The target is a NIPSNAP family protein from Dyadobacter, possibly a single domain of it.

Target sequence: MNTNARLFELRTYTAFEGKLDDLLSRFENYTIRLFESHGMKVEGFWIPVENPEQKLVYLLSYPSTEAREESWEKFQNDPEWIAARDASNLNGDLLANKESVYLKATDFSPLK

Starting nanobody, numbered sequentially along its chain: EVQLVESGGGLVQAGGSLRLSCVASGITFGDGQQAWYRQPPGNERDWVATIDGDQTAYADSVKGRFTVSRDNAKNTLYLQMNSLEPEDTATYYCWDFDNSIWGQGTLVTVSS

Structure prediction before any mutation:
């Protein structure tokens, strides 16, 4: 049993107008699998019910802060990710902004 | 030496206008991706606007009032701010995504 608290990271991406569907497709077809292959646990993906800013909100978790840094470095340097990113960005980047908040679970959270 | 230098901040009455400039040296903005962020007093840095090639995106709080633009001949990013409100008071920062570099900031104070 691992008793170390996991690090959670709530991420919000803001897509350029007209690019949210491309962003969602890239996640579905490439990003989720690649996150998991590099040790990032995918917890969930949501869009705001009213979404004029074209946002995607998602939650990842990691065994530790050190694991998070290592996983992101490996993911960012993965040739399959680089190819997918470059293909989706042929007509400009999909993303206008990225936000991140680190979180720890409360004792009562079903997700820990 | 890579440097971003913002200017054009100052004190302005509500309803007024300002134009901020960010001049890059040591890098070329080109058709790349740059953004404006702002940090209100005592708060975290908030996204304002992004430009990438011909596409732009804005935070909901500034849509219709602020315009981001770029003059590649002058290697300069601009933020035109109209209909300023007291909640627009902040230090405004220029950000370049490709080189991950911030400017020093320029203070905008909007008085009622």

The structures and binding effects described here were all computed, and none was measured.

My guess from the modelling was that serine in place of the binder's Thr50 weakened binding greatly. This CDR2 threonine had rested against the target's Phe16 and Ala96 and hydrogen-bonded to the backbone of Ala96. With serine, the nanobody could not be placed reliably. Serine keeps the hydroxyl but lacks the methyl group, so the methyl may have supplied packing or held the hydroxyl in position. The starting design stayed.

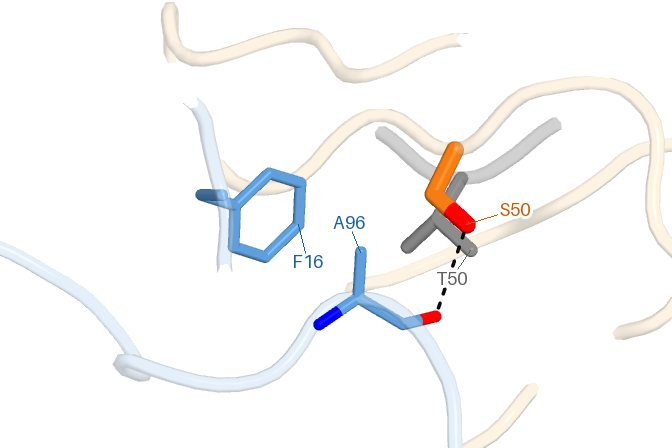
Serine in place of Thr50 near the target's Phe16 and Ala96, with the old side chain gray, the new one orange and target residues blue. Only one of the repeated predictions is pictured each time, with dashes for its possible hydrogen bonds; some don't hold up in repeat predictions, and the text doesn't count them.

The sequence containing serine in place of Asp52, also in CDR2, was predicted to bind more tightly. The aspartate had touched the target's Phe16 and hydrogen-bonded to the backbone of its Asp93. Serine lay against both residues and hydrogen-bonded to Asp93 itself. A small, neutral donor probably suited that acidic neighbour better than another negative charge did. This became the best design so far.

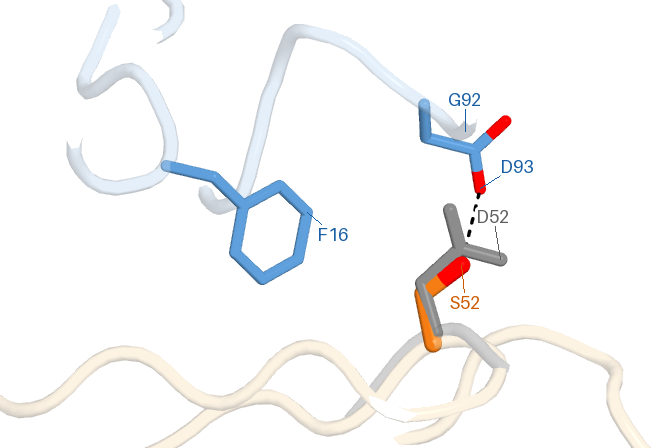
Serine in place of Asp52, with the target's Phe16, Gly92 and Asp93.

I'd call tyrosine in place of Thr50, histidine in place of Gln55 and tryptophan in place of Phe97 a heavy loser for predicted binding. No dependable complex emerged. In CDR2, Gln55 had lain against the target's Phe16 and hydrogen-bonded to its Lys19 and the backbone of its Asp93, while Phe97 in CDR3 had only grazed the target's Ala96. Disturbing Thr50 and Gln55 seemed the likelier cause, but the mutations were not separated.

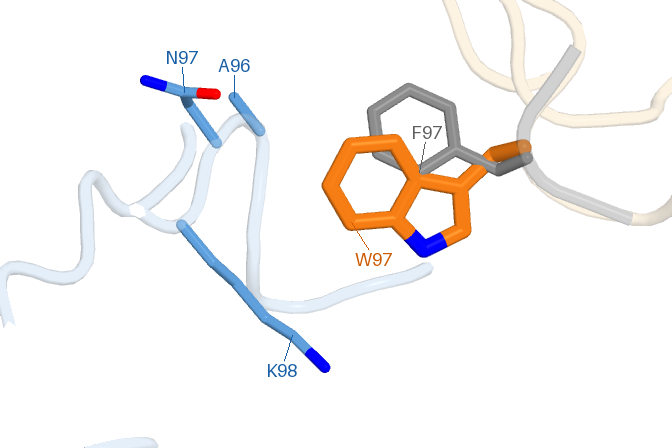
Tryptophan in place of Phe97, overlaid on the earlier pose beside the target's Ala96, Asn97 and Lys98.

My guess from the prediction was that glutamate in place of Thr28 left binding about unchanged. Neither side chain at this CDR1 position made lasting contact with the target, so the added charge presumably had little to act on. Thr28 was kept.

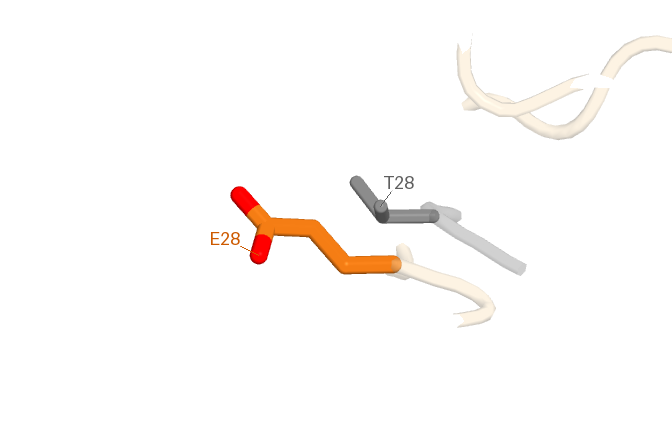
Glutamate in place of Thr28, with no target residue near enough to draw.

The sequence containing asparagine in place of Gly30, aspartate in place of Phe97 and histidine in place of Asn99 bound more tightly in the model. None of these new residues, one in CDR1 and the others in CDR3, touched the target consistently, and Phe97's faint contact with the target's Ala96 disappeared. Elsewhere, the binder's Gln33 in CDR1 gained a hydrogen bond to the target's Asp93. The benefit may have been indirect, through loop shape, and no single mutation could be credited. All three were carried into the new best design so far.

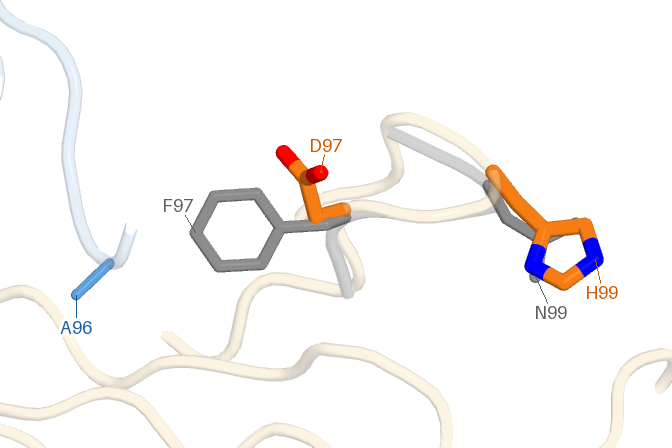
Aspartate in place of Phe97 and histidine in place of Asn99, with the target's Ala96.

I'd call isoleucine in place of Gln55, valine in place of Thr56 and isoleucine in place of Ala59 a major loser for modelled binding. The variant had no trustworthy placement. Thr56 and Ala59, both in CDR2, had merely brushed the target's Phe16 and Glu53, respectively. Isoleucine's side chain cannot make the hydrogen bonds that Gln55 had offered the target's Lys19 and Asp93, a plausible but unisolated cause.

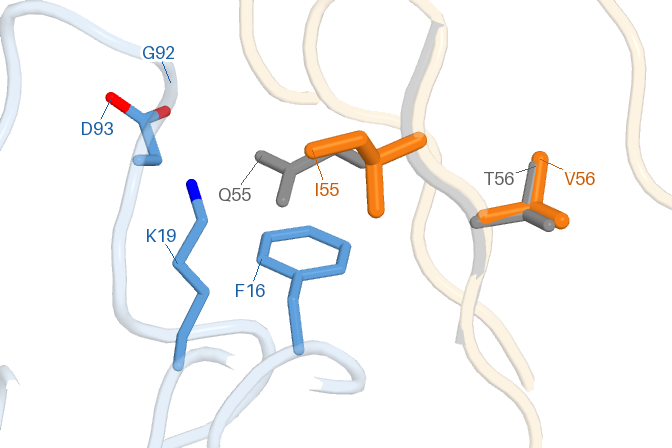
Isoleucine in place of Gln55 and valine in place of Thr56, overlaid on the earlier pose near the target's Phe16, Lys19 and Asp93.

My guess from the computation was that arginine in place of Ser52, phenylalanine in place of Gln55 and threonine in place of Tyr58 weakened binding sharply. The position of the nanobody became uncertain. Tyr58 had made no stable contact, but the other mutations replaced polar partners of the target's Asp93 with much bulkier groups. Arginine can pair with aspartate, yet it may have lacked room here.

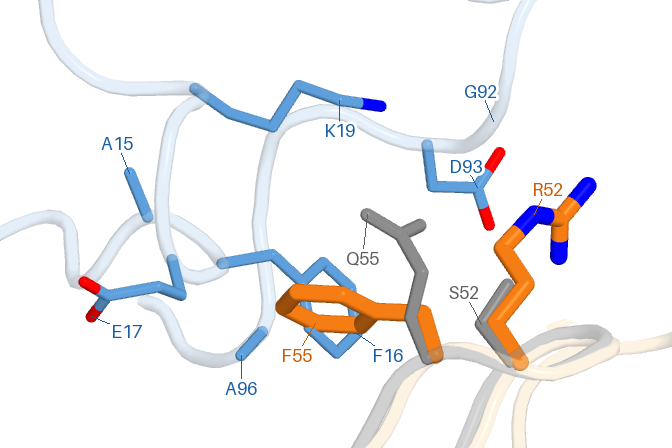
Arginine in place of Ser52 and phenylalanine in place of Gln55, overlaid on the earlier pose near the target's Phe16, Lys19 and Asp93.

The sequence containing lysine in place of Ser52, valine in place of Gln55 and tyrosine in place of Ala57 was predicted to bind far more loosely. All three original CDR2 residues had rested on the target's Phe16, but this variant docked differently. Lys52 hydrogen-bonded to the target's Ser100 and lay against its Tyr102, Tyr57 met the target's Thr65 and Tyr102, and Val55 found no regular partner. The new contacts apparently did not make up for the old ones.

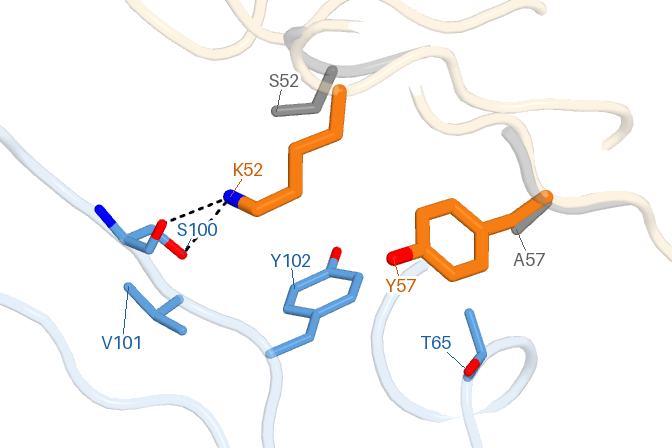
Lysine in place of Ser52 and tyrosine in place of Ala57, with the old binder overlaid on the new pose by the target's Thr65, Ser100 and Tyr102.

I'd call serine in place of Thr56, methionine in place of Ala57 and leucine in place of Tyr58 a big loser for computed binding. Position 56 still skimmed the target's Phe16, and position 58 still had no steady partner. Methionine reached beyond Phe16 to the target's Thr14, Glu53 and Ala96. However, the binder lost hydrogen bonds from Gln33 to the target's Asp93 and, through the backbone, between its framework Asp60 and the target's Glu53. The longer side chain may have wedged the surfaces apart, though it was not tested alone.

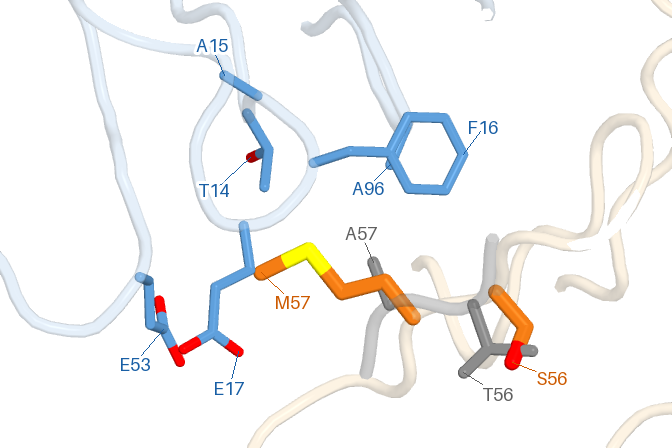
Methionine in place of Ala57 and serine in place of Thr56, with the target's Thr14, Phe16, Glu53 and Ala96.

My guess from the model was that isoleucine in place of Ala57 weakened binding severely. Alanine's methyl group had sat against the target's Phe16, and isoleucine gave no credible complex. A larger hydrophobic residue can look attractive beside an aromatic ring, but this mutation suggested a space too tight for it, in keeping with the tyrosine and methionine variants.

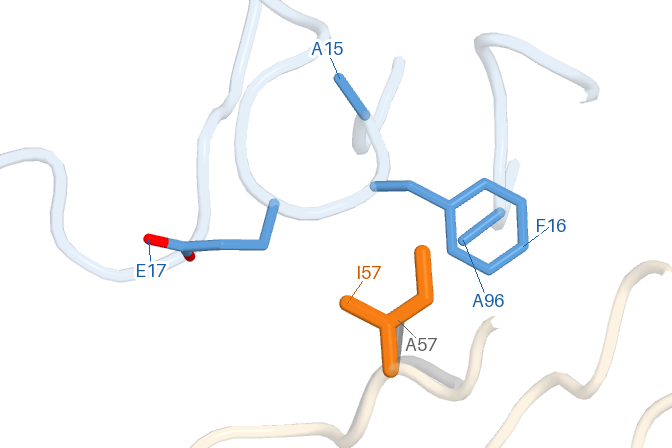
Isoleucine in place of Ala57, overlaid on the earlier pose near the target's Phe16 and Ala96.

The sequence containing tyrosine in place of Ser52 was expected to bind much more loosely. The ring lay against the target's Phe16, Gly92 and Asp93, but serine's hydrogen bond to Asp93 was gone, as was the one from the binder's Gln33. Tyrosine carries its hydroxyl much farther from the backbone, and the added packing seemed a poor exchange for those bonds.

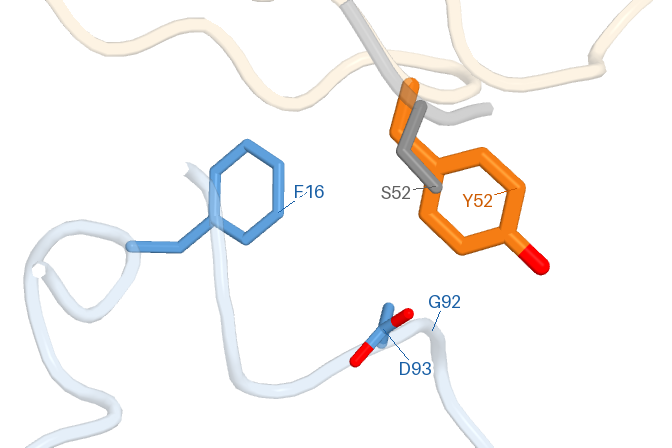
Tyrosine in place of Ser52, with the target's Phe16, Gly92 and Asp93.

I'd call isoleucine in place of Thr50, isoleucine in place of Thr56 and arginine in place of Ala59 a substantial loser for predicted binding. No convincing arrangement was found. Positions 56 and 59 had been marginal contacts, so suspicion fell on position 50. Isoleucine keeps threonine's branching but is larger and has no hydroxyl to offer the backbone of the target's Ala96.

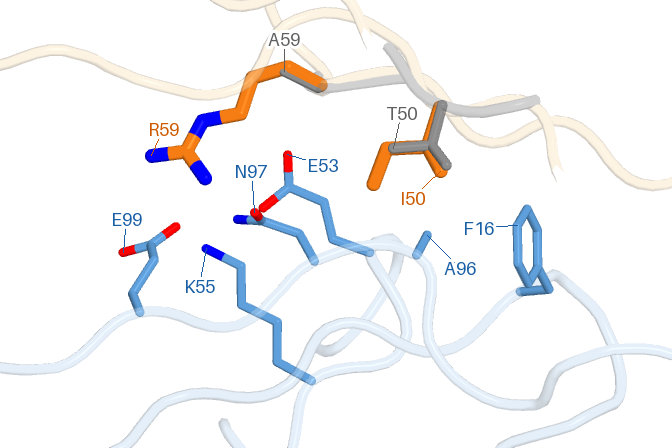
Isoleucine in place of Thr50 and arginine in place of Ala59, overlaid on the earlier pose near the target's Phe16, Glu53 and Ala96.

My guess from the calculation was that arginine in place of Thr50, methionine in place of Ser52 and leucine in place of Ala59 weakened binding greatly. The nanobody found no reliable position. Long side chains had replaced the short hydroxyl-bearing ones that met the target's Phe16, Asp93 and Ala96, so crowding and lost hydrogen bonds were both plausible.

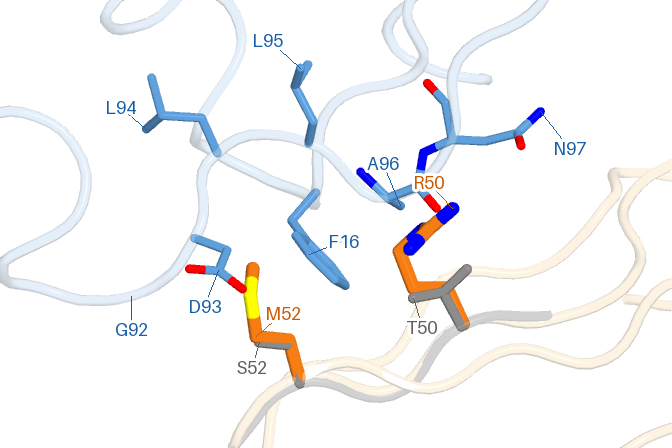
Arginine in place of Thr50 and methionine in place of Ser52, overlaid on the earlier pose near the target's Phe16, Asp93 and Ala96.

The sequence containing arginine in place of Ala59 bound with about the same tightness in the prediction. Like alanine, arginine only grazed the target's Glu53, and no salt bridge formed despite the opposite charges. The framework's Trp47 lost its contact with the target's Ala96 at little apparent cost. Arginine was not kept, but its tolerance here pointed to the isoleucines at 50 and 56 as the likelier trouble in the earlier combination.

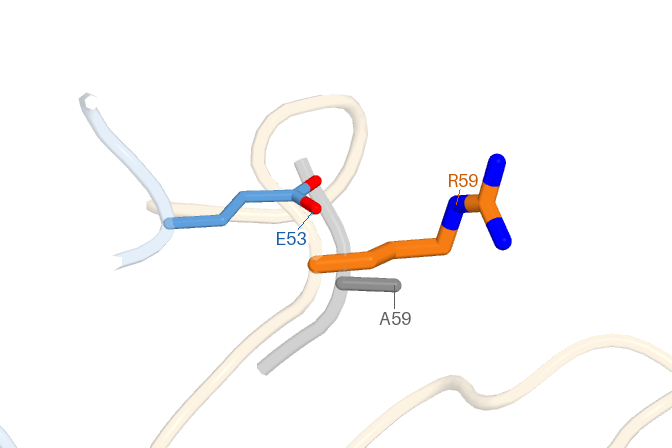
Arginine in place of Ala59, with the target's Glu53.

I'd call asparagine in place of Ser52, valine in place of Ala57 and leucine in place of Ala59 a loser for modelled binding. The nanobody docked in a different way. Asn52 hydrogen-bonded to the target's Ser100 and touched its Tyr102, Val57 lay against the target's Thr65 and Tyr102, and Leu59 brushed its Glu66. Even modest enlargement at 52 and 57 may have spoiled the fit around the target's Phe16, though the combination left that unproven.

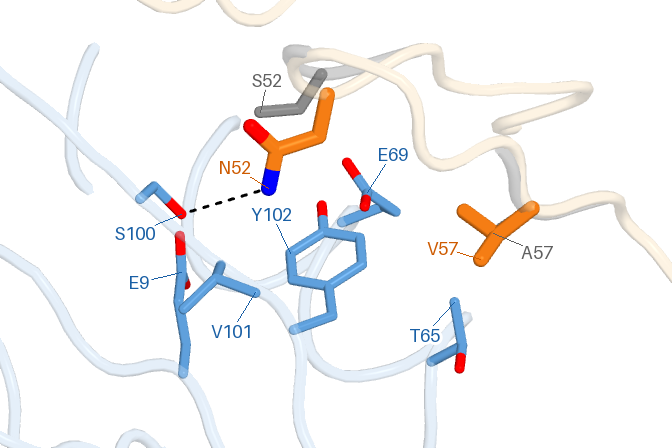
Asparagine in place of Ser52 and valine in place of Ala57, with the old binder overlaid on the new pose by the target's Thr65, Ser100 and Tyr102.

My guess from the modelling was that arginine in place of Gln33 weakened binding. Glutamine had hydrogen-bonded to the target's Asp93 and the backbone of its Leu95. Arginine kept the Leu95 bond, formed a salt bridge with Asp93, and both touched the target's Ala96 and bonded to its backbone. These local gains did not explain the outcome. The backbone hydrogen bond between the binder's Asp60 and the target's Glu53 vanished, hinting that the larger residue had shifted the fit.

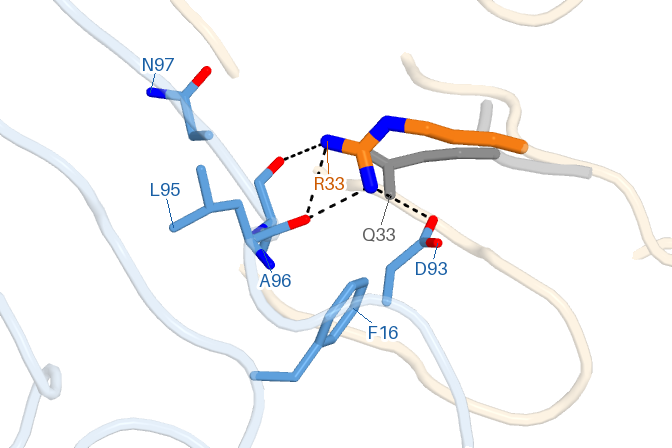
Arginine in place of Gln33, with the target's Asp93, Leu95 and Ala96.

The sequence containing arginine in place of Thr50, leucine in place of Ser52 and leucine in place of Ala59 was predicted to bind far more loosely. It yielded no dependable complex. Like methionine before it, leucine at 52 had no side-chain donor for the target's Asp93, while arginine at 50 probably crowded the target's Phe16 and Ala96. Their separate costs remained unknown.

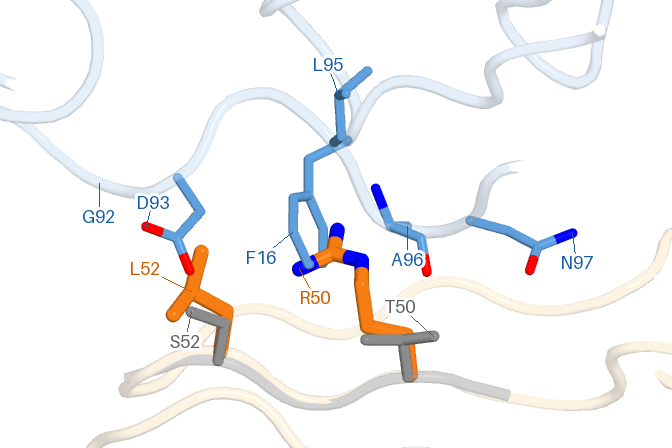
Arginine in place of Thr50 and leucine in place of Ser52, overlaid on the earlier pose near the target's Phe16, Asp93 and Ala96.

I'd call phenylalanine in place of Gln33 a heavy loser for computed binding. The ring rested on the target's Ala96 but could not reproduce glutamine's hydrogen bonds to the target's Asp93 and Leu95. The binder's Ser52 also stopped packing against Asp93. Taken with the arginine variant, this suggested that position 33 needed both polarity and moderate size.

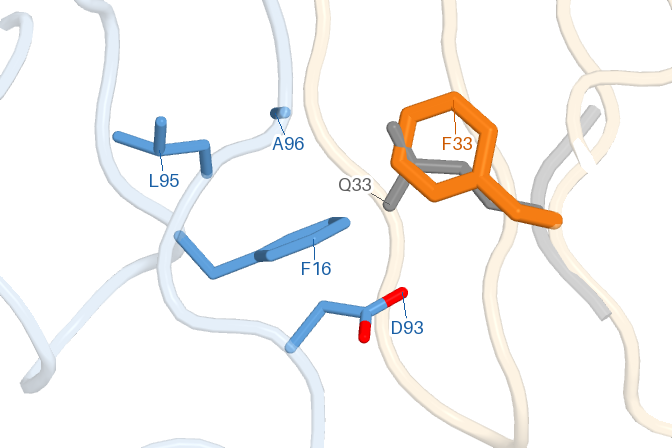
Phenylalanine in place of Gln33, with the target's Asp93, Leu95 and Ala96.

The best design overall carried asparagine in place of Gly30, serine in place of Asp52, aspartate in place of Phe97 and histidine in place of Asn99. It was predicted to bind far better than the starting nanobody, with a confidently modelled interface.

Final sequence: EVQLVESGGGLVQAGGSLRLSCVASGITFNDGQQAWYRQPPGNERDWVATISGDQTAYADSVKGRFTVSRDNAKNTLYLQMNSLEPEDTATYYCWDDDHSIWGQGTLVTVSS

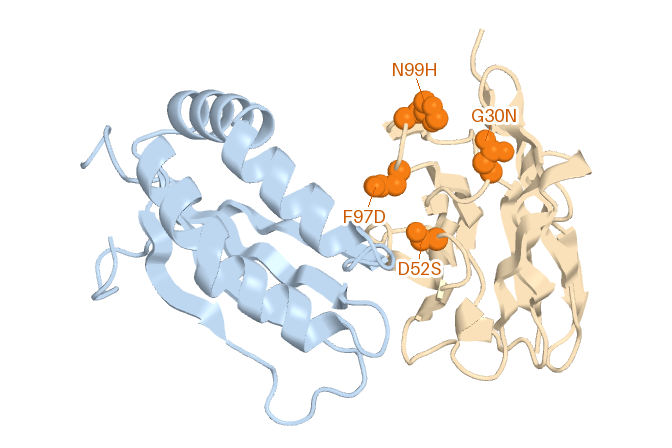
The whole final complex, with the target pale blue, the binder pale orange and side chains that differ from the start as orange spheres.

For this target, the predictions favored a compact CDR2 surface around its Phe16, with hydrogen bonds to its loop at Asp93 and the adjoining strand. On the binder, that meant threonine at 50 to pack and bond to the target's Ala96 backbone, a small neutral donor such as serine at 52, and tiny alanine at 57. Glutamine at 33 was favored for reaching the target's Asp93 and Leu95. Glutamine at 55, linking the target's Lys19 and Asp93, also looked worth keeping, although it was only changed in combinations.

Framework residues completed the modelled interface but were never varied. Trp47 lay on the target's Thr14, Ala96 and Asn97, Tyr37 hydrogen-bonded to that Asn97, and Asp60 met the target's Glu53 despite their like charges. Binder positions 28 and 59 tolerated the charged residues tried, and the mutations at 30, 97 and 99 helped as a group without steady contacts of their own. The predictions argued against replacing Thr50, even with serine, against a negative charge at 52, against added bulk at 33, 52 or 57, and against trading the hydrogen bonds around the target's Asp93 for hydrophobic contact.